The target is bacterial DNA gyrase subunit A, possibly just one domain of it.

Target sequence: ERAHILQGLLIALDNIDEVIKIIRASKNVADAKAELMERFALSDAQAQAIVDMRLRALTGLERERLEAEYAELMEKITELKAILADEKKLLG

Starting binder: SEDEIVELLERAFELLLKLYELEDNKPIIKRMARLFVRLAESGRIEGIEKVVKKIEKLVKKIFKNPKEISEEDVEKFIKRIMKEVQ

Folding the sequences together gives this model.
Amino acid sequence: ERAHILQGLLIALDNIDEVIKIIRASKNVADAKAELMERFALSDAQAQAIVDMRLRALTGLERERLEAEYAELMEKITELKAILADEKKLLG
Amino acid sequence: SEDEIVELLERAFELLLKLYELEDNKPIIKRMARLFVRLAESGRIEGIEKVVKKIEKLVKKIFKNPKEISEEDVEKFIKRIMKEVQ
Repeated sequence: ERAHILQGLLIALDNIDEVIKIIRASKNVADAKAELMERFALSDAQAQAIVDMRLRALTGLERERLEAEYAELMEKITELKAILADEKKLLG
Repeated sequence: SEDEIVELLERAFELLLKLYELEDNKPIIKRMARLFVRLAESGRIEGIEKVVKKIEKLVKKIFKNPKEISEEDVEKFIKRIMKEVQ
């Protein structure tokens, strides 16, 4: 039921500060869903969708952080290879 | 369609959560969330998509150069985005 989920997302966006607070403070998914349902009168399906988005955001954040570190390391490796190649050309 | 709006709002919410983790600026995030609500209620799918794409670019920029980007720079960028969509 996409319209039902849309309604829940709009409620969450209107109250994003409190929603983020609840999700970060909760020990597990069940506690987060229960508090979202009680405080904002959300259904289980709506609360689940909100918690799932937080889980996806955290996973994406960690992936982006690792990719940035990898790109930085590869840049340094490329610089070292260029320096070694230049040294060979100068000596040869 | 409602499916397209839901998908865009889900992505927008994820991006706002990511931004919150990178930048602790609740007033700006609240304003962006309300802009998404207004765009969704008006049926302005392209407006939602533009904001999502710009926020994605900001998040990637922060990860690539975290020391070069201050909280002030993030606020200015976000305010510019909000002006362009209004």

All structures here are computed, so every effect on binding is a prediction rather than a measurement.

If E7R, L9F, A33R and A40Y are applied to the starting binder, predicted binding drops sharply. Binder A33 sits in helix 2 against target L13 and I16, while the other three positions only graze the target. The design has no reliable modelled pose. Arginine may be too large and polar for the space at 33, though any of the changes could be responsible. The starting binder remains the template, meaning the best design so far, on which the next is built.

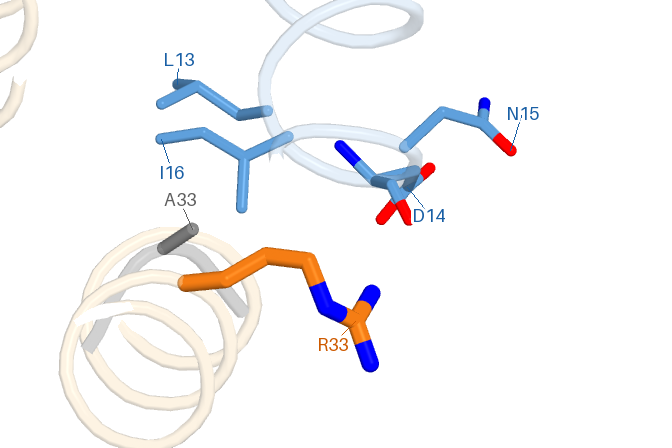
A33R overlaid on the template's pose near target L13 and I16, with the old side chain in gray, the new one in orange and target residues in blue. In every panel, a dashed line is a polar contact in that particular model; some don't hold up in repeat predictions, and the text doesn't count them.

E14V renders the binder more potent in the prediction. In helix 1, the glutamate lies against target M53 and R56 and forms a salt bridge with R56. Valine gives up the bridge, still touches both residues and adds target A57, while binder K18 gains contact with target L61. A compact nonpolar group apparently suits this patch better than a charge does. E14V enters the template.

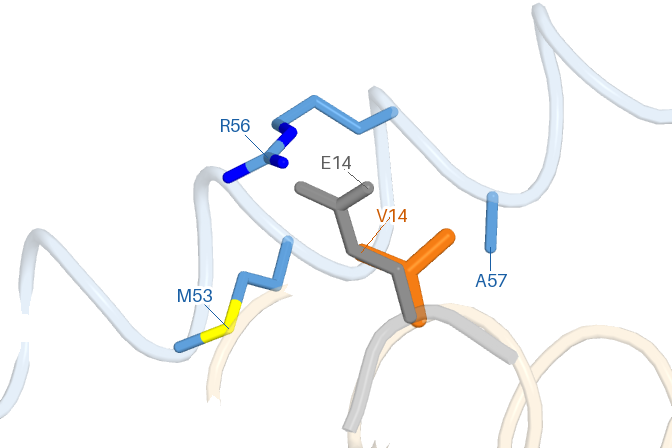
E14V beside target M53, R56 and A57.

The combination of L9N, V14I, F36Q and F63H is likely a major setback, and no dependable pose emerges. Binder L9 and F36 only brush the target, so making them polar may disturb the binder's own packing. Histidine also brings polarity to position 63 in helix 3, where phenylalanine covers target L61, E64 and R65, and isoleucine adds bulk at 14. These effects cannot be separated, and the template is kept.

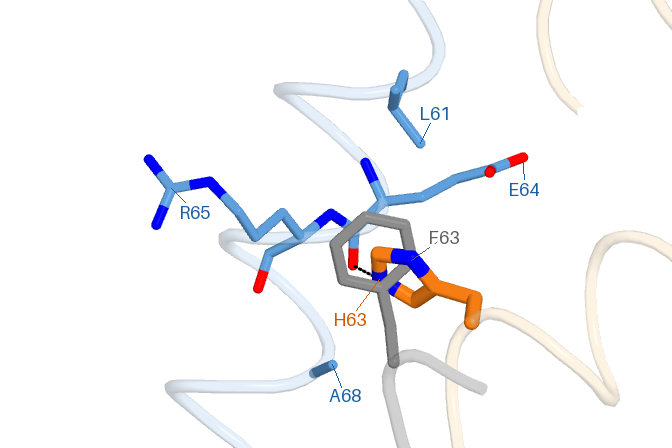
F63H with target L61, E64 and R65.

Against the template, F13N with A40E likely loses on binding by a wide margin. Binder F13 rests in a hydrophobic patch made by target A12, L13, I16, I50 and M53, and binder A40 lies at the edge of target L10. The design cannot be placed with confidence. A small amide would cover that patch poorly, a plausible cause, although the new charge at 40 may contribute. Both changes are dropped.

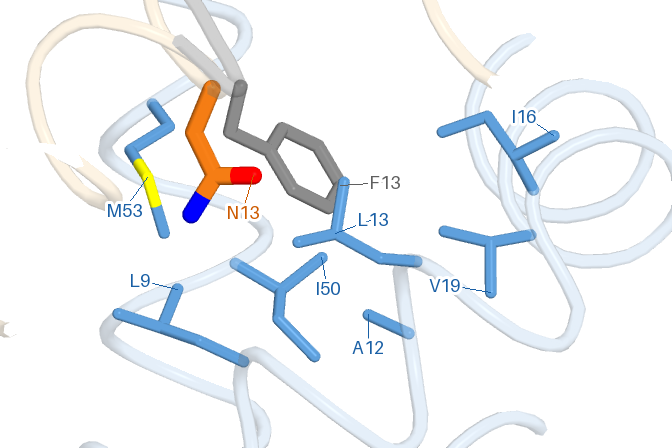
F13N overlaid on the template's pose among target A12, L13, I16, I50 and M53.

If E2L is applied, predicted binding stays about flat. At the start of helix 1, the glutamate touches target A3, and leucine extends this to R2 and L6. The extra contact brings no clear benefit, perhaps because a helix end is exposed and mobile. The template keeps E2.

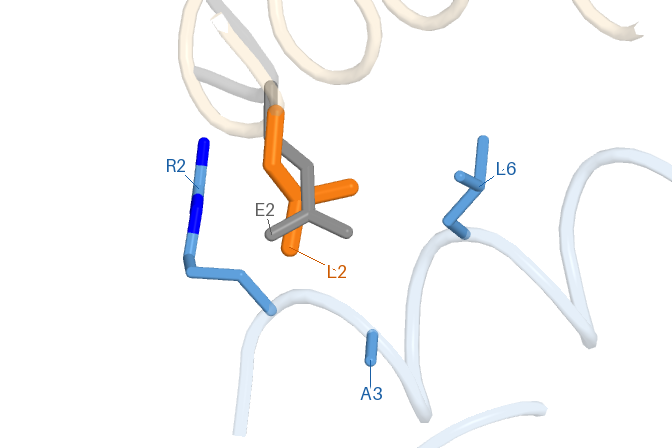
E2L next to target R2, A3 and L6.

E21I with K26E is expected to render the binder far less potent. Binder E21 forms salt bridges with target R24 and R54 and touches L61, while binder K26 sits loosely near target D17. The modelled pose becomes unreliable. Isoleucine cannot pair with the arginines, and glutamate at 26 puts like charges close together, so either could do harm. Neither is kept.

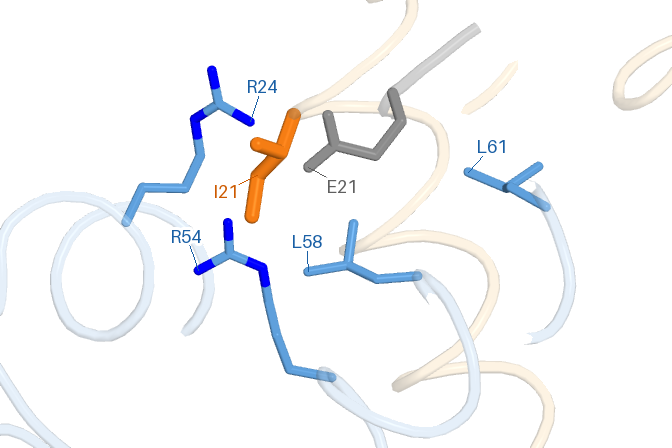
E21I overlaid on the template's pose near target R24, R54 and L61.

Together, V6L, E10Q, L22D and V37Y are likely a large setback. All alter interface residues: binder V6 meets target R2 and L6, E10 meets target L9 and M53, L22 meets target L61, and V37 meets target L10 and L13. With no trustworthy pose, the cause is open. Aspartate beside a leucine and a bulky tyrosine at 37 are reasonable suspects. The template stands.

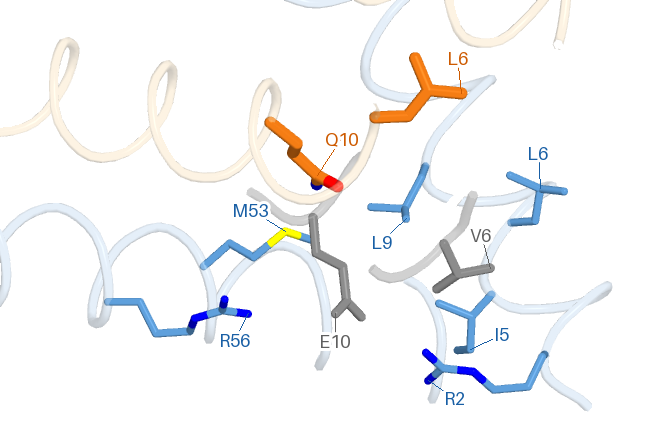
E10Q and V6L overlaid on the template's pose near target R2, L6, L9 and M53.

Against the template, L17F with E41R likely wins on binding. Leucine at 17 touches target I20, R54 and A57. The larger ring keeps I20 and R54 and trades A57 for I23 and M53, while binder F13 loses touch with target I50. At 41 in helix 2, glutamate has no lasting contact, whereas arginine forms a salt bridge with target D14. Fuller hydrophobic packing and the new charge pair could both help, and both changes are carried forward.

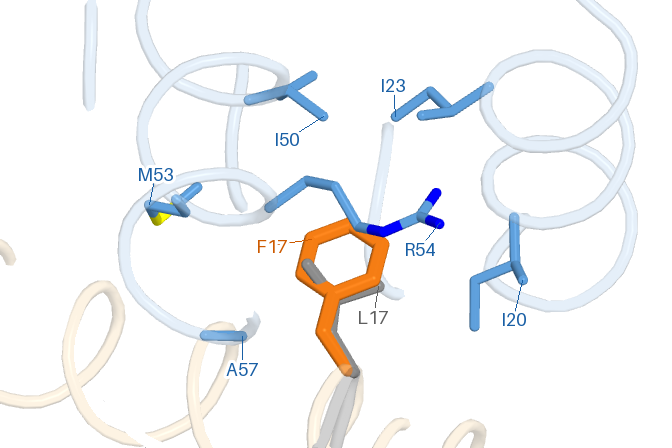
L17F among target I20, I23, M53, R54 and A57.

If V37A and I81A are applied, modelled binding stays roughly level. Valine at 37 touches target L10, L13 and D14, and alanine retains only L13. Position 81 in helix 4 makes no sustained contact either way. Binder L9 settles against target L9 and L13, and binder K18 pairs with target E64, which may offset the losses, including binder K60's contact with E64. The template is unchanged.

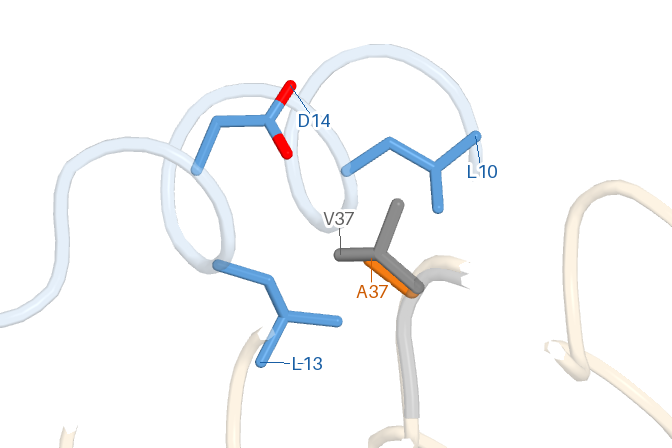
V37A beside target L10, L13 and D14.

Y20M with R41A renders the binder much less potent in the prediction. Methionine at 20 keeps the tyrosine's contact with target I20 and adds R24. Alanine at 41 loses the salt bridge to target D14, and binder V37 slips off target L10. The missing bridge is the most visible explanation, though the methionine is not tested alone. Both are discarded.

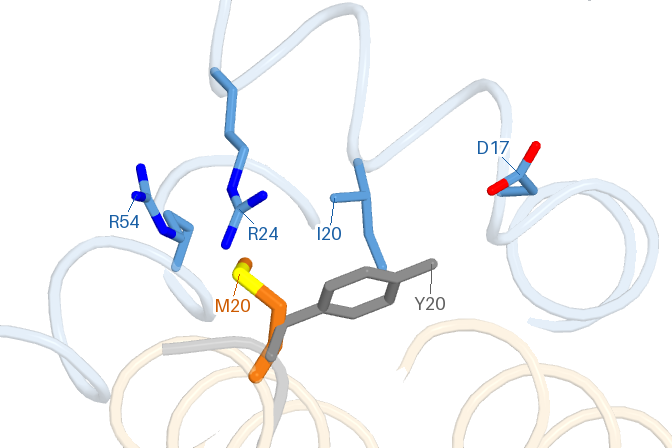
Y20M near target I20, R24 and R54.

E10D with A33T is likely a severe setback, leaving no credible pose. Binder E10 lies against target M53, and aspartate would hold the charge on a shorter, less helix-friendly side chain. Threonine puts a branched, polar group where binder A33 meets target L13 and I16. Either modest change might spoil a close fit, so the template keeps E10 and A33.

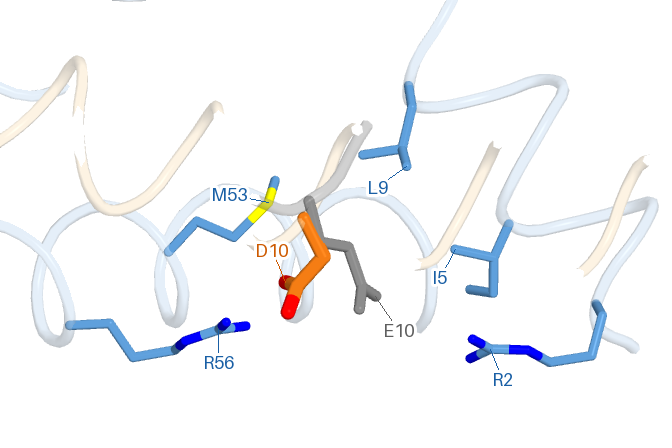
E10D overlaid on the template's pose near target L9 and M53.

Against the template, V6Y with V37K likely loses heavily on binding. Tyrosine at 6 still touches target R2 but leaves L6 for I5 and L9. Lysine at 37 gives up target L10, keeps L13 and forms a salt bridge with D14, already the partner of binder R41. The contacts do not readily explain so large a loss, although both side chains are much longer than valine. Neither is adopted.

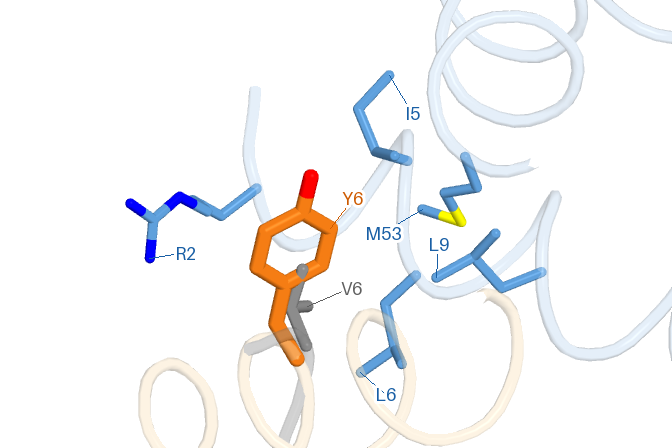
V6Y among target R2, I5, L6 and L9.

If K18E and E21Q are applied, predicted binding goes down. Binder K18 runs along target A57, G60 and L61, and glutamate there loses G60. Glutamine at 21 forfeits the salt bridge to target R54 and only skims R24 and L58. Binder L22 also loses target L61, and binder F63 loses target E64. New contacts elsewhere, including a bridge from binder K30 to target D17, apparently fail to compensate. The template stays.

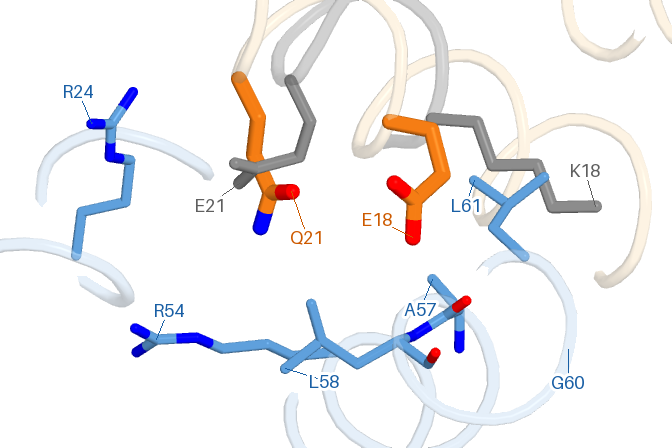
K18E and E21Q with target R24, R54, A57, L58 and L61.

K18Q alone is predicted to render the binder less potent. Glutamine hydrogen-bonds to the backbone of target A57 and keeps L61, but loses G60. The pose shifts, separating binder F17 from target M53, binder E21 from target L58 and binder K60 from target E64. Both replacements at 18 suggest that lysine's length or positive charge helps seat helix 1. K18 is retained.

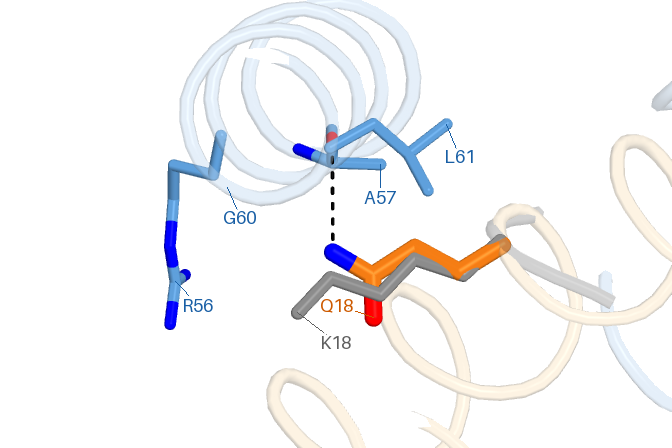
K18Q beside target A57, G60 and L61.

Y20E with F63I is likely an improvement. Glutamate at 20 preserves the contact with target I20 and adds salt bridges to R24 and R54, a basic patch well matched to an acid. Isoleucine at 63 covers target L61, E64 and R65 as phenylalanine does. Binder K18 also pairs with target E64, and binder I29 and K30 reach target I16 and D17, respectively. The bridges offer a ready explanation, but credit cannot be divided. Both changes join the template.

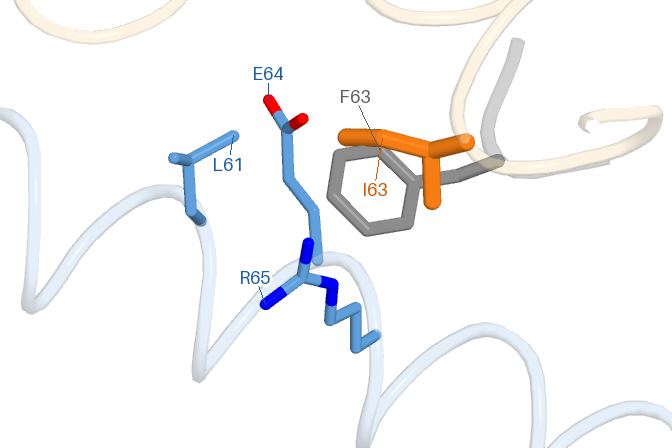
F63I against target L61, E64 and R65.

Against the template, the set E10M, F13L, V37A and K64R likely wins on binding. Methionine at 10 keeps target M53 and adds L9, replacing a charge on a nonpolar surface. Leucine at 13 keeps M53 and gains I50, but gives up the ring's contacts with target L9, A12, L13 and I16. Alanine at 37 again touches only target L13, and arginine at 64 just reaches target A68 and A71, where lysine has no steady partner. Binder L9 now lies against target L9, L10 and L13, so the smaller residues may allow closer seating. All four are carried forward.

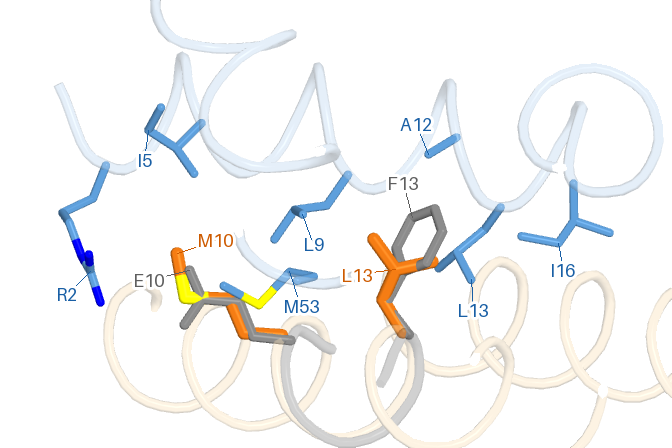
F13L and E10M near target L9, A12, L13, I16 and M53.

If F17I, L22I, A33I and R64I are applied, predicted binding falls steeply and the pose becomes uncertain. The design removes the ring that meets target I20, I23, M53 and R54, reshapes the contact with target L61, and adds bulk against target L13 and I16. It also replaces the peripheral arginine. Isoleucine's branching close to the backbone may fit these helical sites poorly, but no single cause is established. The template is kept.

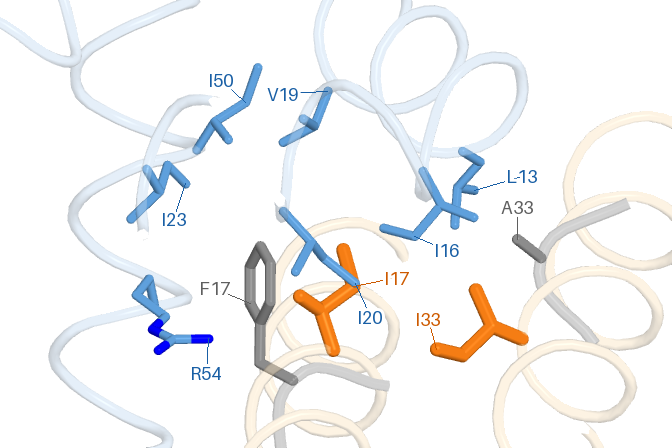
F17I and A33I overlaid on the template's pose near target L13, I16, I20, I23 and R54.

The best design carries E10M, F13L, E14V, L17F, Y20E, V37A, E41R, F63I and K64R. Its predicted binding is far better than that of the starting binder, and its interface is modelled with confidence.

Final binder: SEDEIVELLMRALVLLFKLEELEDNKPIIKRMARLFARLARSGRIEGIEKVVKKIEKLVKKIIRNPKEISEEDVEKFIKRIMKEVQ

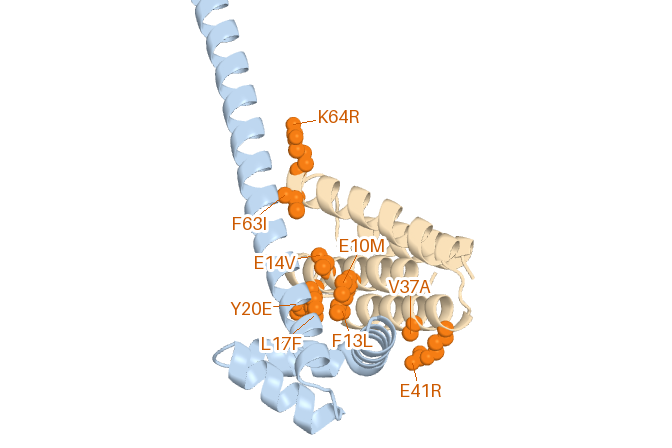
The final complex, with the target in pale blue, the binder in pale orange and side chains that differ from the start as orange spheres.

The predictions favor a binder whose helix 1 presents a nonpolar face to the target. Binder M10, L13, V14 and F17 gather around target M53, with the ring at 17 also reaching I20 and I23. Binder V6 meets target L6, and binder L9 covers target L9, L10 and L13. Helix 2 does well with small residues at 33 and 37, facing target L13, while hydrophobic residues at 22 and 63 cover target L61.

Around this face, the favored charges complement the target's. Acids at binder 20 and 21 meet target R24 and R54, and those at 3 and 7 meet target R2. Binder K18, K30 and R41 pair with target E64, D17 and D14, respectively.

The predictions argue against replacing K18, removing the charge at 21 or 41, enlarging 6, 33 or 37, and putting small polar residues at 9, 13 or 22. Of these, only K18 is tested by a lone change, so the rest are inferences from combinations. Extra contacts need not help: leucine at 2 gains them without a clear predicted benefit, while valine at 14 improves predicted binding despite giving up a salt bridge.